# Mutating a nanobody against heptaprenyl pyrophosphate synthase subunit A

A binder for this site on Macrococcus heptaprenyl pyrophosphate synthase subunit A has to cover a largely helical surface where aromatic and aliphatic side chains lie among charged ones. Burying the nonpolar groups is favorable, but any charge stripped of water needs a new partner. Every structure and binding effect described here was computed rather than measured.

Target: MSFYERFLNDIDQLKKRYPFFEMIQVNQDILAQTKLLDLDDQTKCAILAIDTSMRMQDMVDDSNKDRYVLSTDLLSALFYRYLASPFQQTQYQVLTECVARQNELKQLYSQSNDPVVKEKIDNIFVTPFMA

Starting nanobody (VHH): QVQLVESGGGLVQPGGRLRLSCAASGFDISKYLTQWYRQSPGTERELVAAIFSNRNHTDYGDSVKGRFTISRDNAKTTVYLEMNSLKPEDTATYYCSALRFALAYWGRGTQVTVSS

Backbone model:
């Protein structure tokens, strides 16, 4: 079973357990890049969970906030569960720093529209693992 | 200062009851997904229970479903885990976490020991 099949099975279990849960499509560029990383399957699943959660957080508005806030919380909880089974201190530290850094870059991008900043935002969770 | 502090652990006989508390300071816990995890030495942390920011949604690990209840008191900024019908396999350090916008706070844990 590929890490992506494992991830989709875990998402299906969330949908069955939480009728309100919904998720946007996994970003296909991030999926392709994640496949190439020299990481274990749990860390790759964690990357998909947090990347998707952060992209959905950017889509929150008055019409969807009750559903999207709860759903992004579930995706983020799944991210932490992947990193805790077993606990992977290095990946935990790197990826949680990426969350904080992405938020800083989004603020900068909103003011500058700099395409270099946008590229960093889009790839934040895979960049630390590329050689 | 942001902090989560667990309390209420202790030694109890099989079949006993305990109530754990997870007290938040420095933030409004009602806006967070709050989870209880447990861990025995040499094992990984196991999800025990969750309560969402919408308190109508709760969840439980299969091994504790029907025996444990998670709840939240927003006025006291505290999440509780009511543990009934305790078994020796419930012996663990219990950790509370609060999660919002992909950022998590963790408490330092409280010990529960179920032994005759």
């Amino acid at each position: 079973m590929s890490f992506y099949e494992r991830f989709l099975n875990d998402i299906d279990q969330l949908k069955k357990r939480y009728p309100f849960f919904e998720m946007i499509q996994v970003n296909q560029d991030i999926l392709a890049q994640t496949k190439l990383l020299d990481l274990d399957d749990q860390t790759k699943c964690a990357i998909l969970a947090i990347d998707t959660s952060m992209r959905m957080q950017d889509m929150v508005d008055d019409s969807n906030k009750d559903r999207y806030v709860l759903s992004t919380d579930l995706l983020s909880a799944l991210f932490y569960r992947y990193l805790a089974s077993p606990f992977q201190q290095t990946q935990y530290q790197v990826l949680t720093e990426c969350v904080a850094r992405q938020n800083e870059l989004k603020q900068l991008y909103s003011q500058s529209n700099d395409p270099v900043v946008k590229e960093k935002i889009d790839n934040i969770f895979v960049t630390p693992f590329m050689a | 200062q942001v902090q989560l502090v667990e309390s209420g652990g202790g030694l109890v006989q099989p079949g006993g009851r305990l109530r754990l508390s997870c007290a938040a300071s420095g933030f409004d816990i009602s806006k967070y997904l709050t989870q209880w995890y447990r861990q025995s030495p040499g094992t990984e942390r196991e999800l025990v229970a969750a309560i969402f920011s919408n308190r109508n949604h709760t969840d439980y690990g299969d091994s504790v479903k029907g025996r444990f209840t998670i709840s939240r008191d927003n006025a006291k900024t505290t999440v509780y885990l009511e543990m009934n019908s305790l078994k020796p396999e419930d012996t663990a350090t219990y950790y509370c976490s609060a999660l919002r916008f992909a950022l998590a706070y963790w408490g330092r844990g409280t010990q529960v020991t179920v032994s005759s």

Numbering is sequential along each chain and follows no antibody scheme. Residues belong to the nanobody unless assigned to the target. Each mutant was made from the running best, initially the starting design, and compared with it.

## D59→G/L103→D

D59 in CDR2 formed a salt bridge with target R17 and a hydrogen bond with target Y18, while L103 in CDR3 lay against target V99. The predicted effect was strongly negative, and no reliable pose emerged. Either losing the salt bridge or placing a charge beside valine could have been responsible.

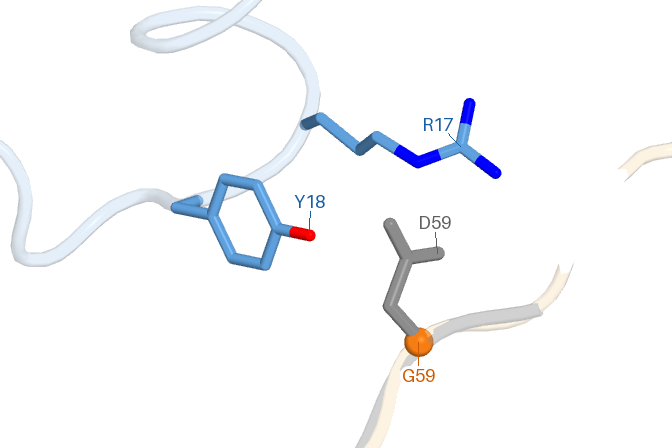
D59→G overlaid on the earlier pose near target R17 and Y18, with the old side chain gray, the new orange and target residues blue. In every panel, a dashed line is a polar contact in that particular model; a bond that most other predictions lack is treated as absent in the text.

## N54→I

N54 in CDR2 only grazed target L70. Isoleucine was predicted to impair binding. It reached target K65, D66, V69 and L70, and S53 and R55 gained polar contacts, but the pose shifted. E44, D59 and L99 all lost packing, which may have outweighed the gains.

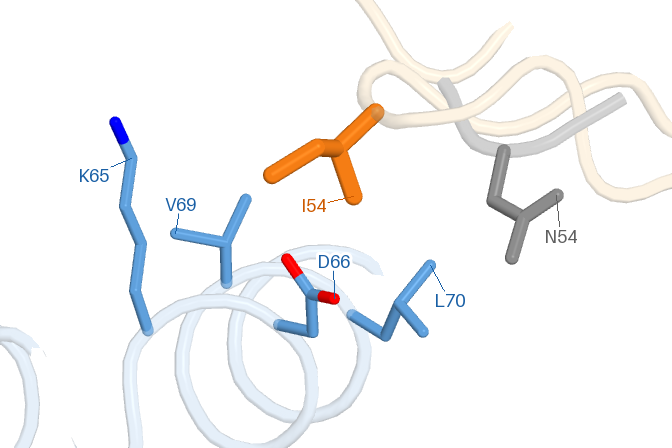
N54→I with target K65, D66, V69 and L70.

## L99→R

L99 in CDR3 rested on target S76, A77 and Y80. The arginine mutant was a poorer predicted binder. Residues 99, 102 and 104 lost contacts with target Y80, although Y37 and W106 gained some, and K65 approached the like-charged target R17. A long, charged side chain probably suited this uncharged patch badly.

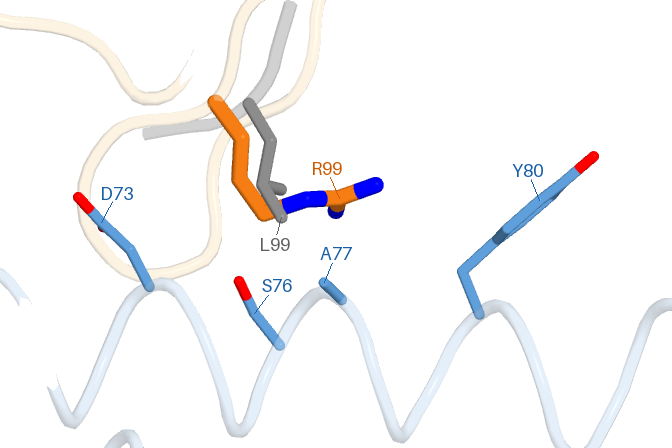
L99→R with target D73, S76, A77 and Y80.

## D59→V/A104→V

D59 paired with target R17 and Y18, and A104 in CDR3 met target Y80 through packing and a backbone hydrogen bond. This mutant was predicted to be severely deleterious and could not be placed with confidence. Valine cannot reproduce aspartate's polar bonds, though A104→V may also have contributed.

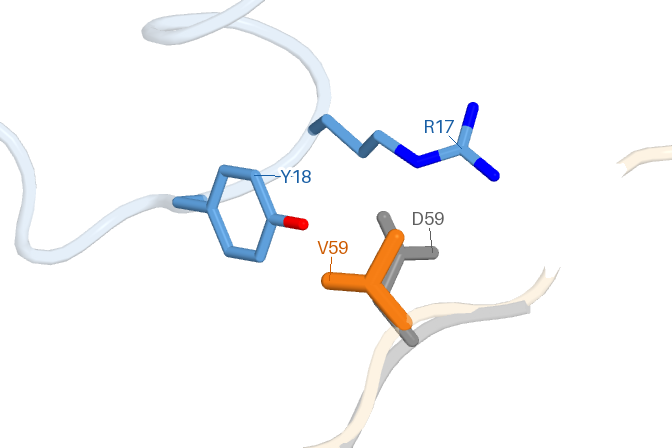
D59→V overlaid on the earlier pose near target R17 and Y18.

## A104→L

Here A104, lying against target Y80, was mutated alone. The modelled interface improved, and this mutant became the running best. Leucine kept the packing without the backbone hydrogen bond, so its larger nonpolar surface presumably covered the ring better.

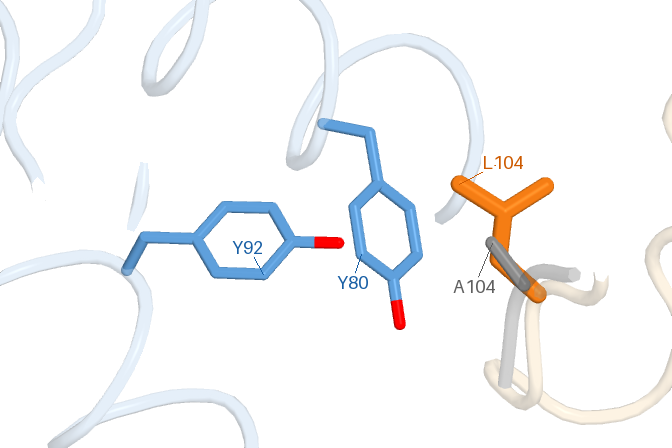
A104→L with target Y80 and Y92.

## D59→L/R100→I/L104→R

D59 bridged to target R17, R100 in CDR3 brushed target D73, and L104 covered target Y80. Predicted binding deteriorated sharply, leaving no dependable pose. The mutations removed an ion pair and put a charge at a nonpolar contact, but their effects could not be separated.

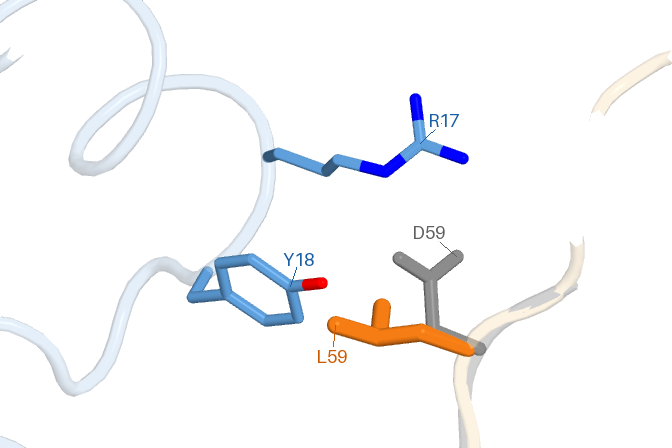
D59→L overlaid on the earlier pose near target R17 and Y18.

## L33→F

L33 in CDR1 lay against target D73. Phenylalanine was predicted to be neutral and was not retained. It touched the same residue, apparently finding no use for its extra bulk.

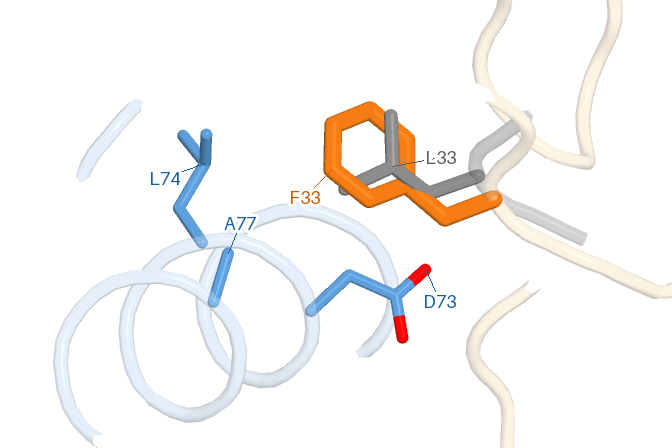
L33→F with target D73, L74 and A77.

## N54→I/H57→Y/L99→I

In the running best, N54 touched target L70, H57 in CDR2 touched target F20, and L99 touched target S76, A77 and Y80. Together the mutations were predicted to impair binding. Yet I54 added target D66 and V69, Y57 added target L70, I99 kept leucine's partners, and R55 bridged to target D66. The contacts did not explain the decline.

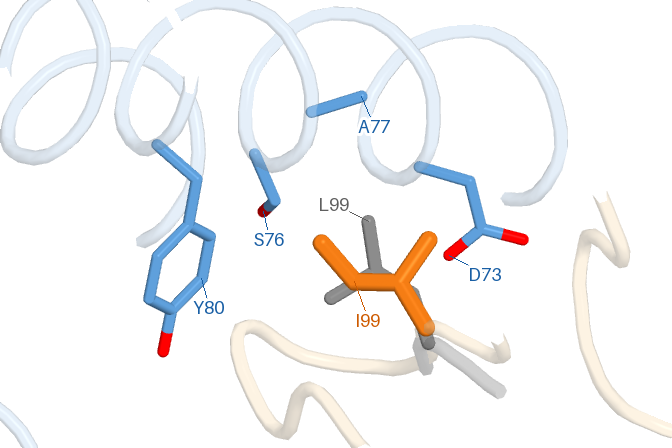
L99→I with target D73, S76, A77 and Y80.

## H57→Y

H57, the neighbor of target F20, was next mutated by itself. Predicted binding was essentially unchanged, and histidine stayed. The larger ring extended to target L70, evidently to little effect.

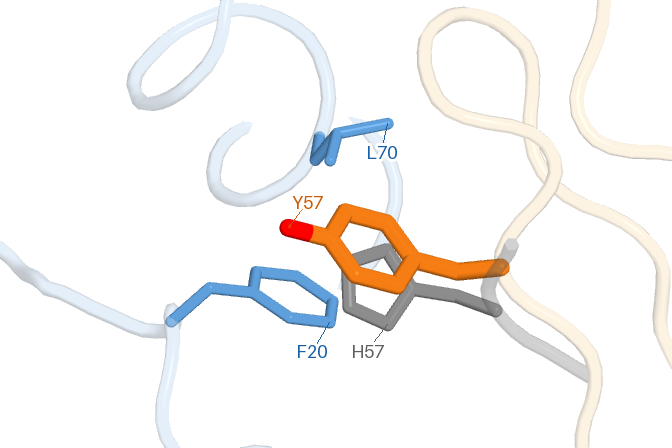
H57→Y with target F20 and L70.

## F101→D

F101 in CDR3 leaned on target Q57, and its backbone hydrogen-bonded to target D73. The predicted effect was negligible, so the running best stood. D101 instead made a backbone hydrogen bond to target N103, L103 settled onto target V99 and A100, and L99 traded target A77 for D73. Gains and losses seemed to cancel.

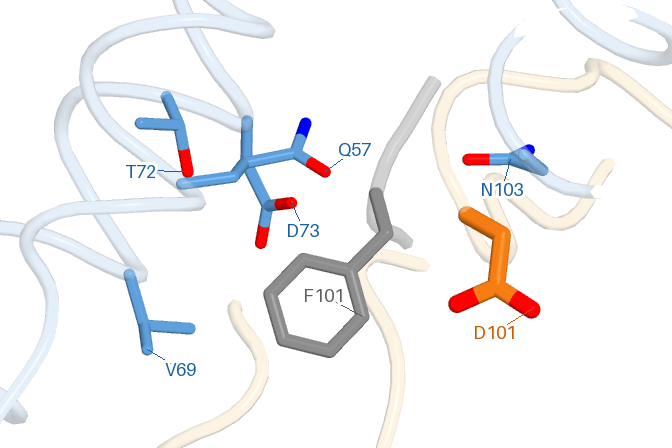
F101→D with target Q57, V69, T72, D73 and N103.

## L33→K/L103→V/L104→V

L33 contacted target D73, L103 skimmed target Y80 and V99, and L104 covered target Y80. The result was a far poorer predicted binder with no credible pose. Lysine could in principle have paired with the aspartate, but burying its charge or shortening both CDR3 leucines may have cost more.

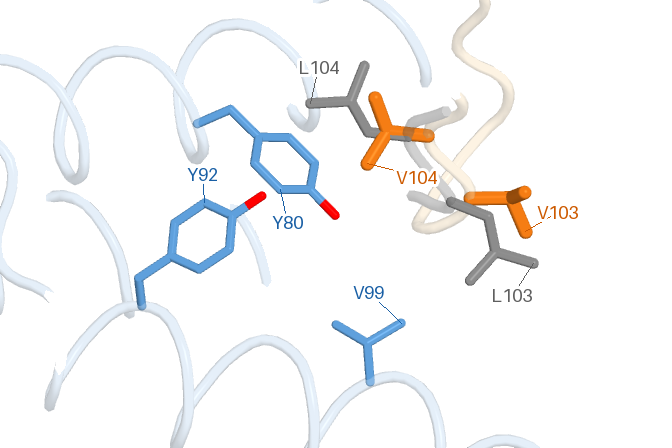
L103→V and L104→V overlaid on the earlier pose near target Y80, Y92 and V99.

## A102→L

A102 in CDR3 hydrogen-bonded to target Y80 through its backbone. Leucine was predicted to be strongly deleterious. It preserved that bond and contacted target I50, F79, Y80 and V99. The added contacts may have reflected crowding in a space better suited to a methyl group.

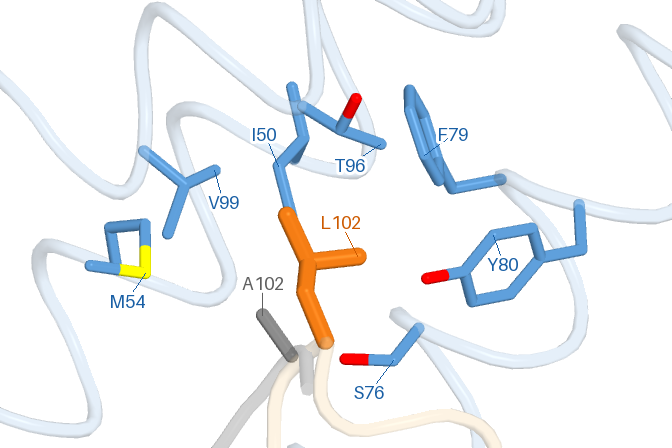
A102→L with target I50, M54, F79, Y80 and V99.

## R100→E/F101→Q/L104→F

R100 lightly touched target D73, F101 engaged target Q57 and D73, and L104 lay on target Y80. The modelled interface deteriorated. Q101 hydrogen-bonded to target Q57, S76 and N103, and F104 spanned target A77 and Y80, but E100 had no stable partner. L99 and A102 lost their contacts with target Y80, a plausible cost that could not be traced to one mutation.

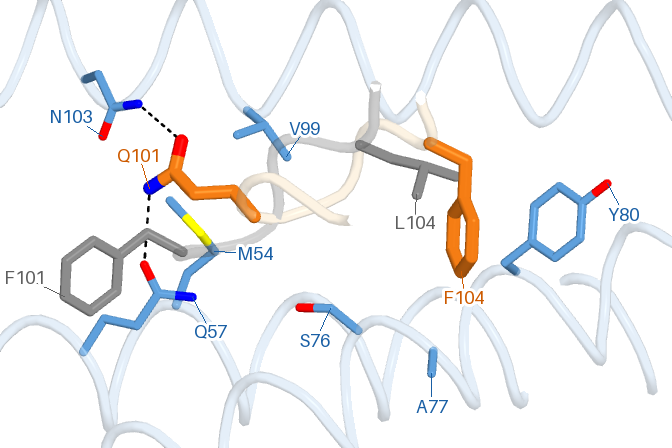
F101→Q and L104→F with target M54, Q57, S76, A77, Y80 and N103.

## L33→F/N54→I/L99→I

L33 sat against target D73, N54 against target L70, and L99 against target S76, A77 and Y80. The combination was predicted to improve binding and became the running best. F33 added target A77, I54 added target D66 and V69, and I99 let go of target Y80. F52 packed against target D73, and S53 hydrogen-bonded to it.

Alone, L33→F had been predicted to be neutral and N54→I deleterious, and both isoleucines had fared poorly alongside Y57. The three residues therefore probably worked together, perhaps by seating the loops better around target D73.

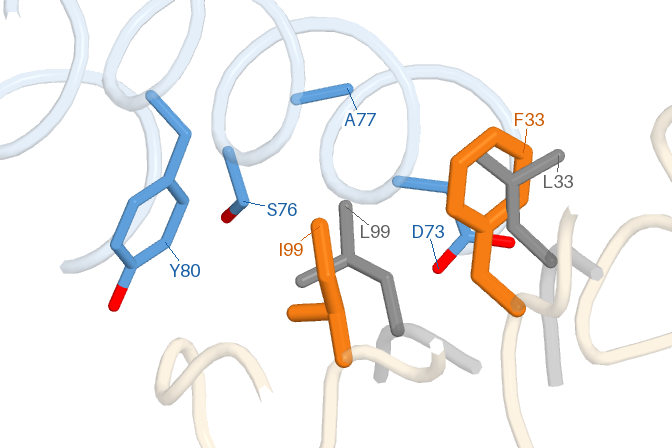
L99→I and L33→F with target D73, S76, A77 and Y80.

## H57→Y/F101→D

H57 now touched target F20 and L70, and the backbone of F101 bonded to target N103. The pair was predicted to be beneficial and was carried forward. Both new residues kept the same partners, so the contacts offered no explanation. Each mutation had been neutral alone in the earlier design, suggesting that their pairing or the new background mattered.

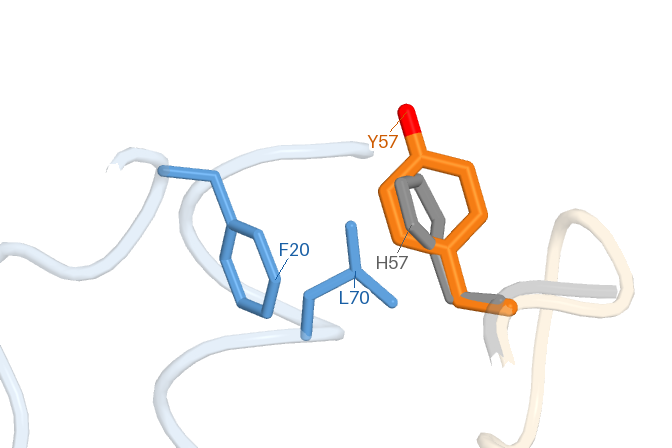
H57→Y with target F20 and L70.

## R55→N/D59→L/L104→F

R55 in CDR2 and D59 formed salt bridges with target D66 and R17, respectively, while L104 packed against and backbone-bonded to target Y80. The mutations were predicted to impair binding severely, and no trustworthy pose was found. Removing both ion pairs was a likely cause, although a share for F104 could not be excluded.

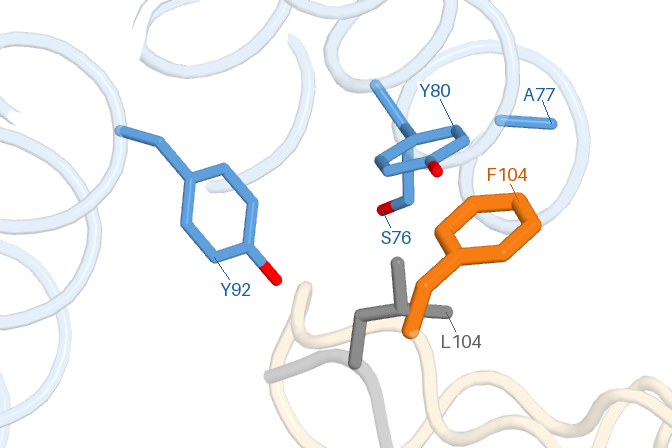
L104→F overlaid on the earlier pose near target S76, A77, Y80 and Y92.

## I99→R/A102→P/L104→V

I99 contacted target S76 and A77, A102 touched target M54, and the backbones of A102 and L104 bonded to target Y80. The predicted effect was large and negative, without a convincing pose. Arginine had already been unfavorable at 99, proline restricts the backbone and lacks an amide hydrogen, and valine offers less surface. Any of these may have contributed.

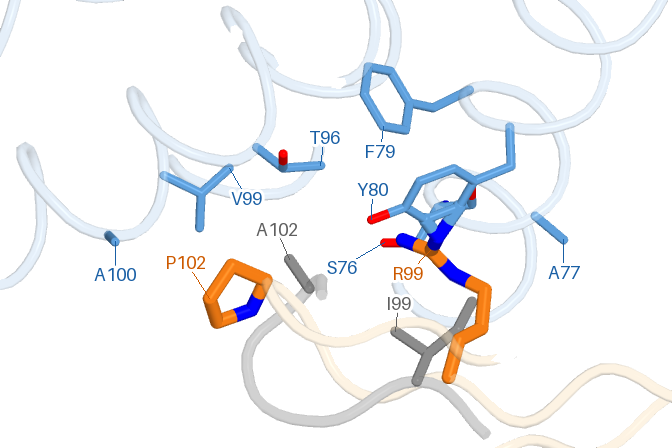
I99→R and A102→P overlaid on the earlier pose near target S76, A77, F79, Y80 and V99.

## What the target wants from a binder

The best design overall carried L33→F/N54→I/H57→Y/L99→I/F101→D/A104→L. It was a far better predicted binder than the start, with a confidently modelled interface.

Final nanobody: QVQLVESGGGLVQPGGRLRLSCAASGFDISKYFTQWYRQSPGTERELVAAIFSIRNYTDYGDSVKGRFTISRDNAKTTVYLEMNSLKPEDTATYYCSAIRDALLYWGRGTQVTVSS

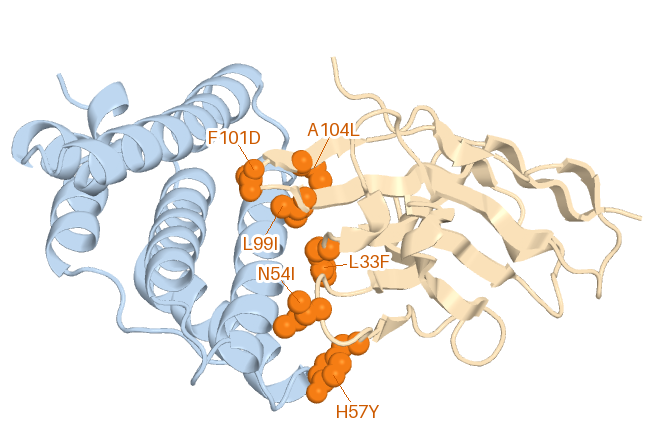
The final complex, with the target pale blue, the nanobody pale orange and the mutated side chains as orange spheres.

The predictions favored nonpolar packing flanked by paired charges. In CDR2, F52, I54 and Y57 covered the target patch of Y18, F20, V69 and L70, with R55 bridging to target D66 and D59 to target R17. F33, F52 and the hydrogen-bonding S53 surrounded target D73. In CDR3, the preferred residues were aliphatic: isoleucine at 99 on target S76 and A77, leucine at 103 on target T96, V99 and A100, and leucine at 104 on target Y80. A small alanine suited 102, where the backbone bonded to target Y80. Position 101 also bonded through its backbone and accepted aspartate.

The predictions argued against arginine at 99 and a bulky residue at 102. Every mutant lacking D59 lost a reliable pose, as did those with a charge at 103 or 104, although all carried other mutations too. Additional contacts alone did not ensure better predicted binding, and the residues at 33, 54, 57, 99 and 101 were favored only in combination.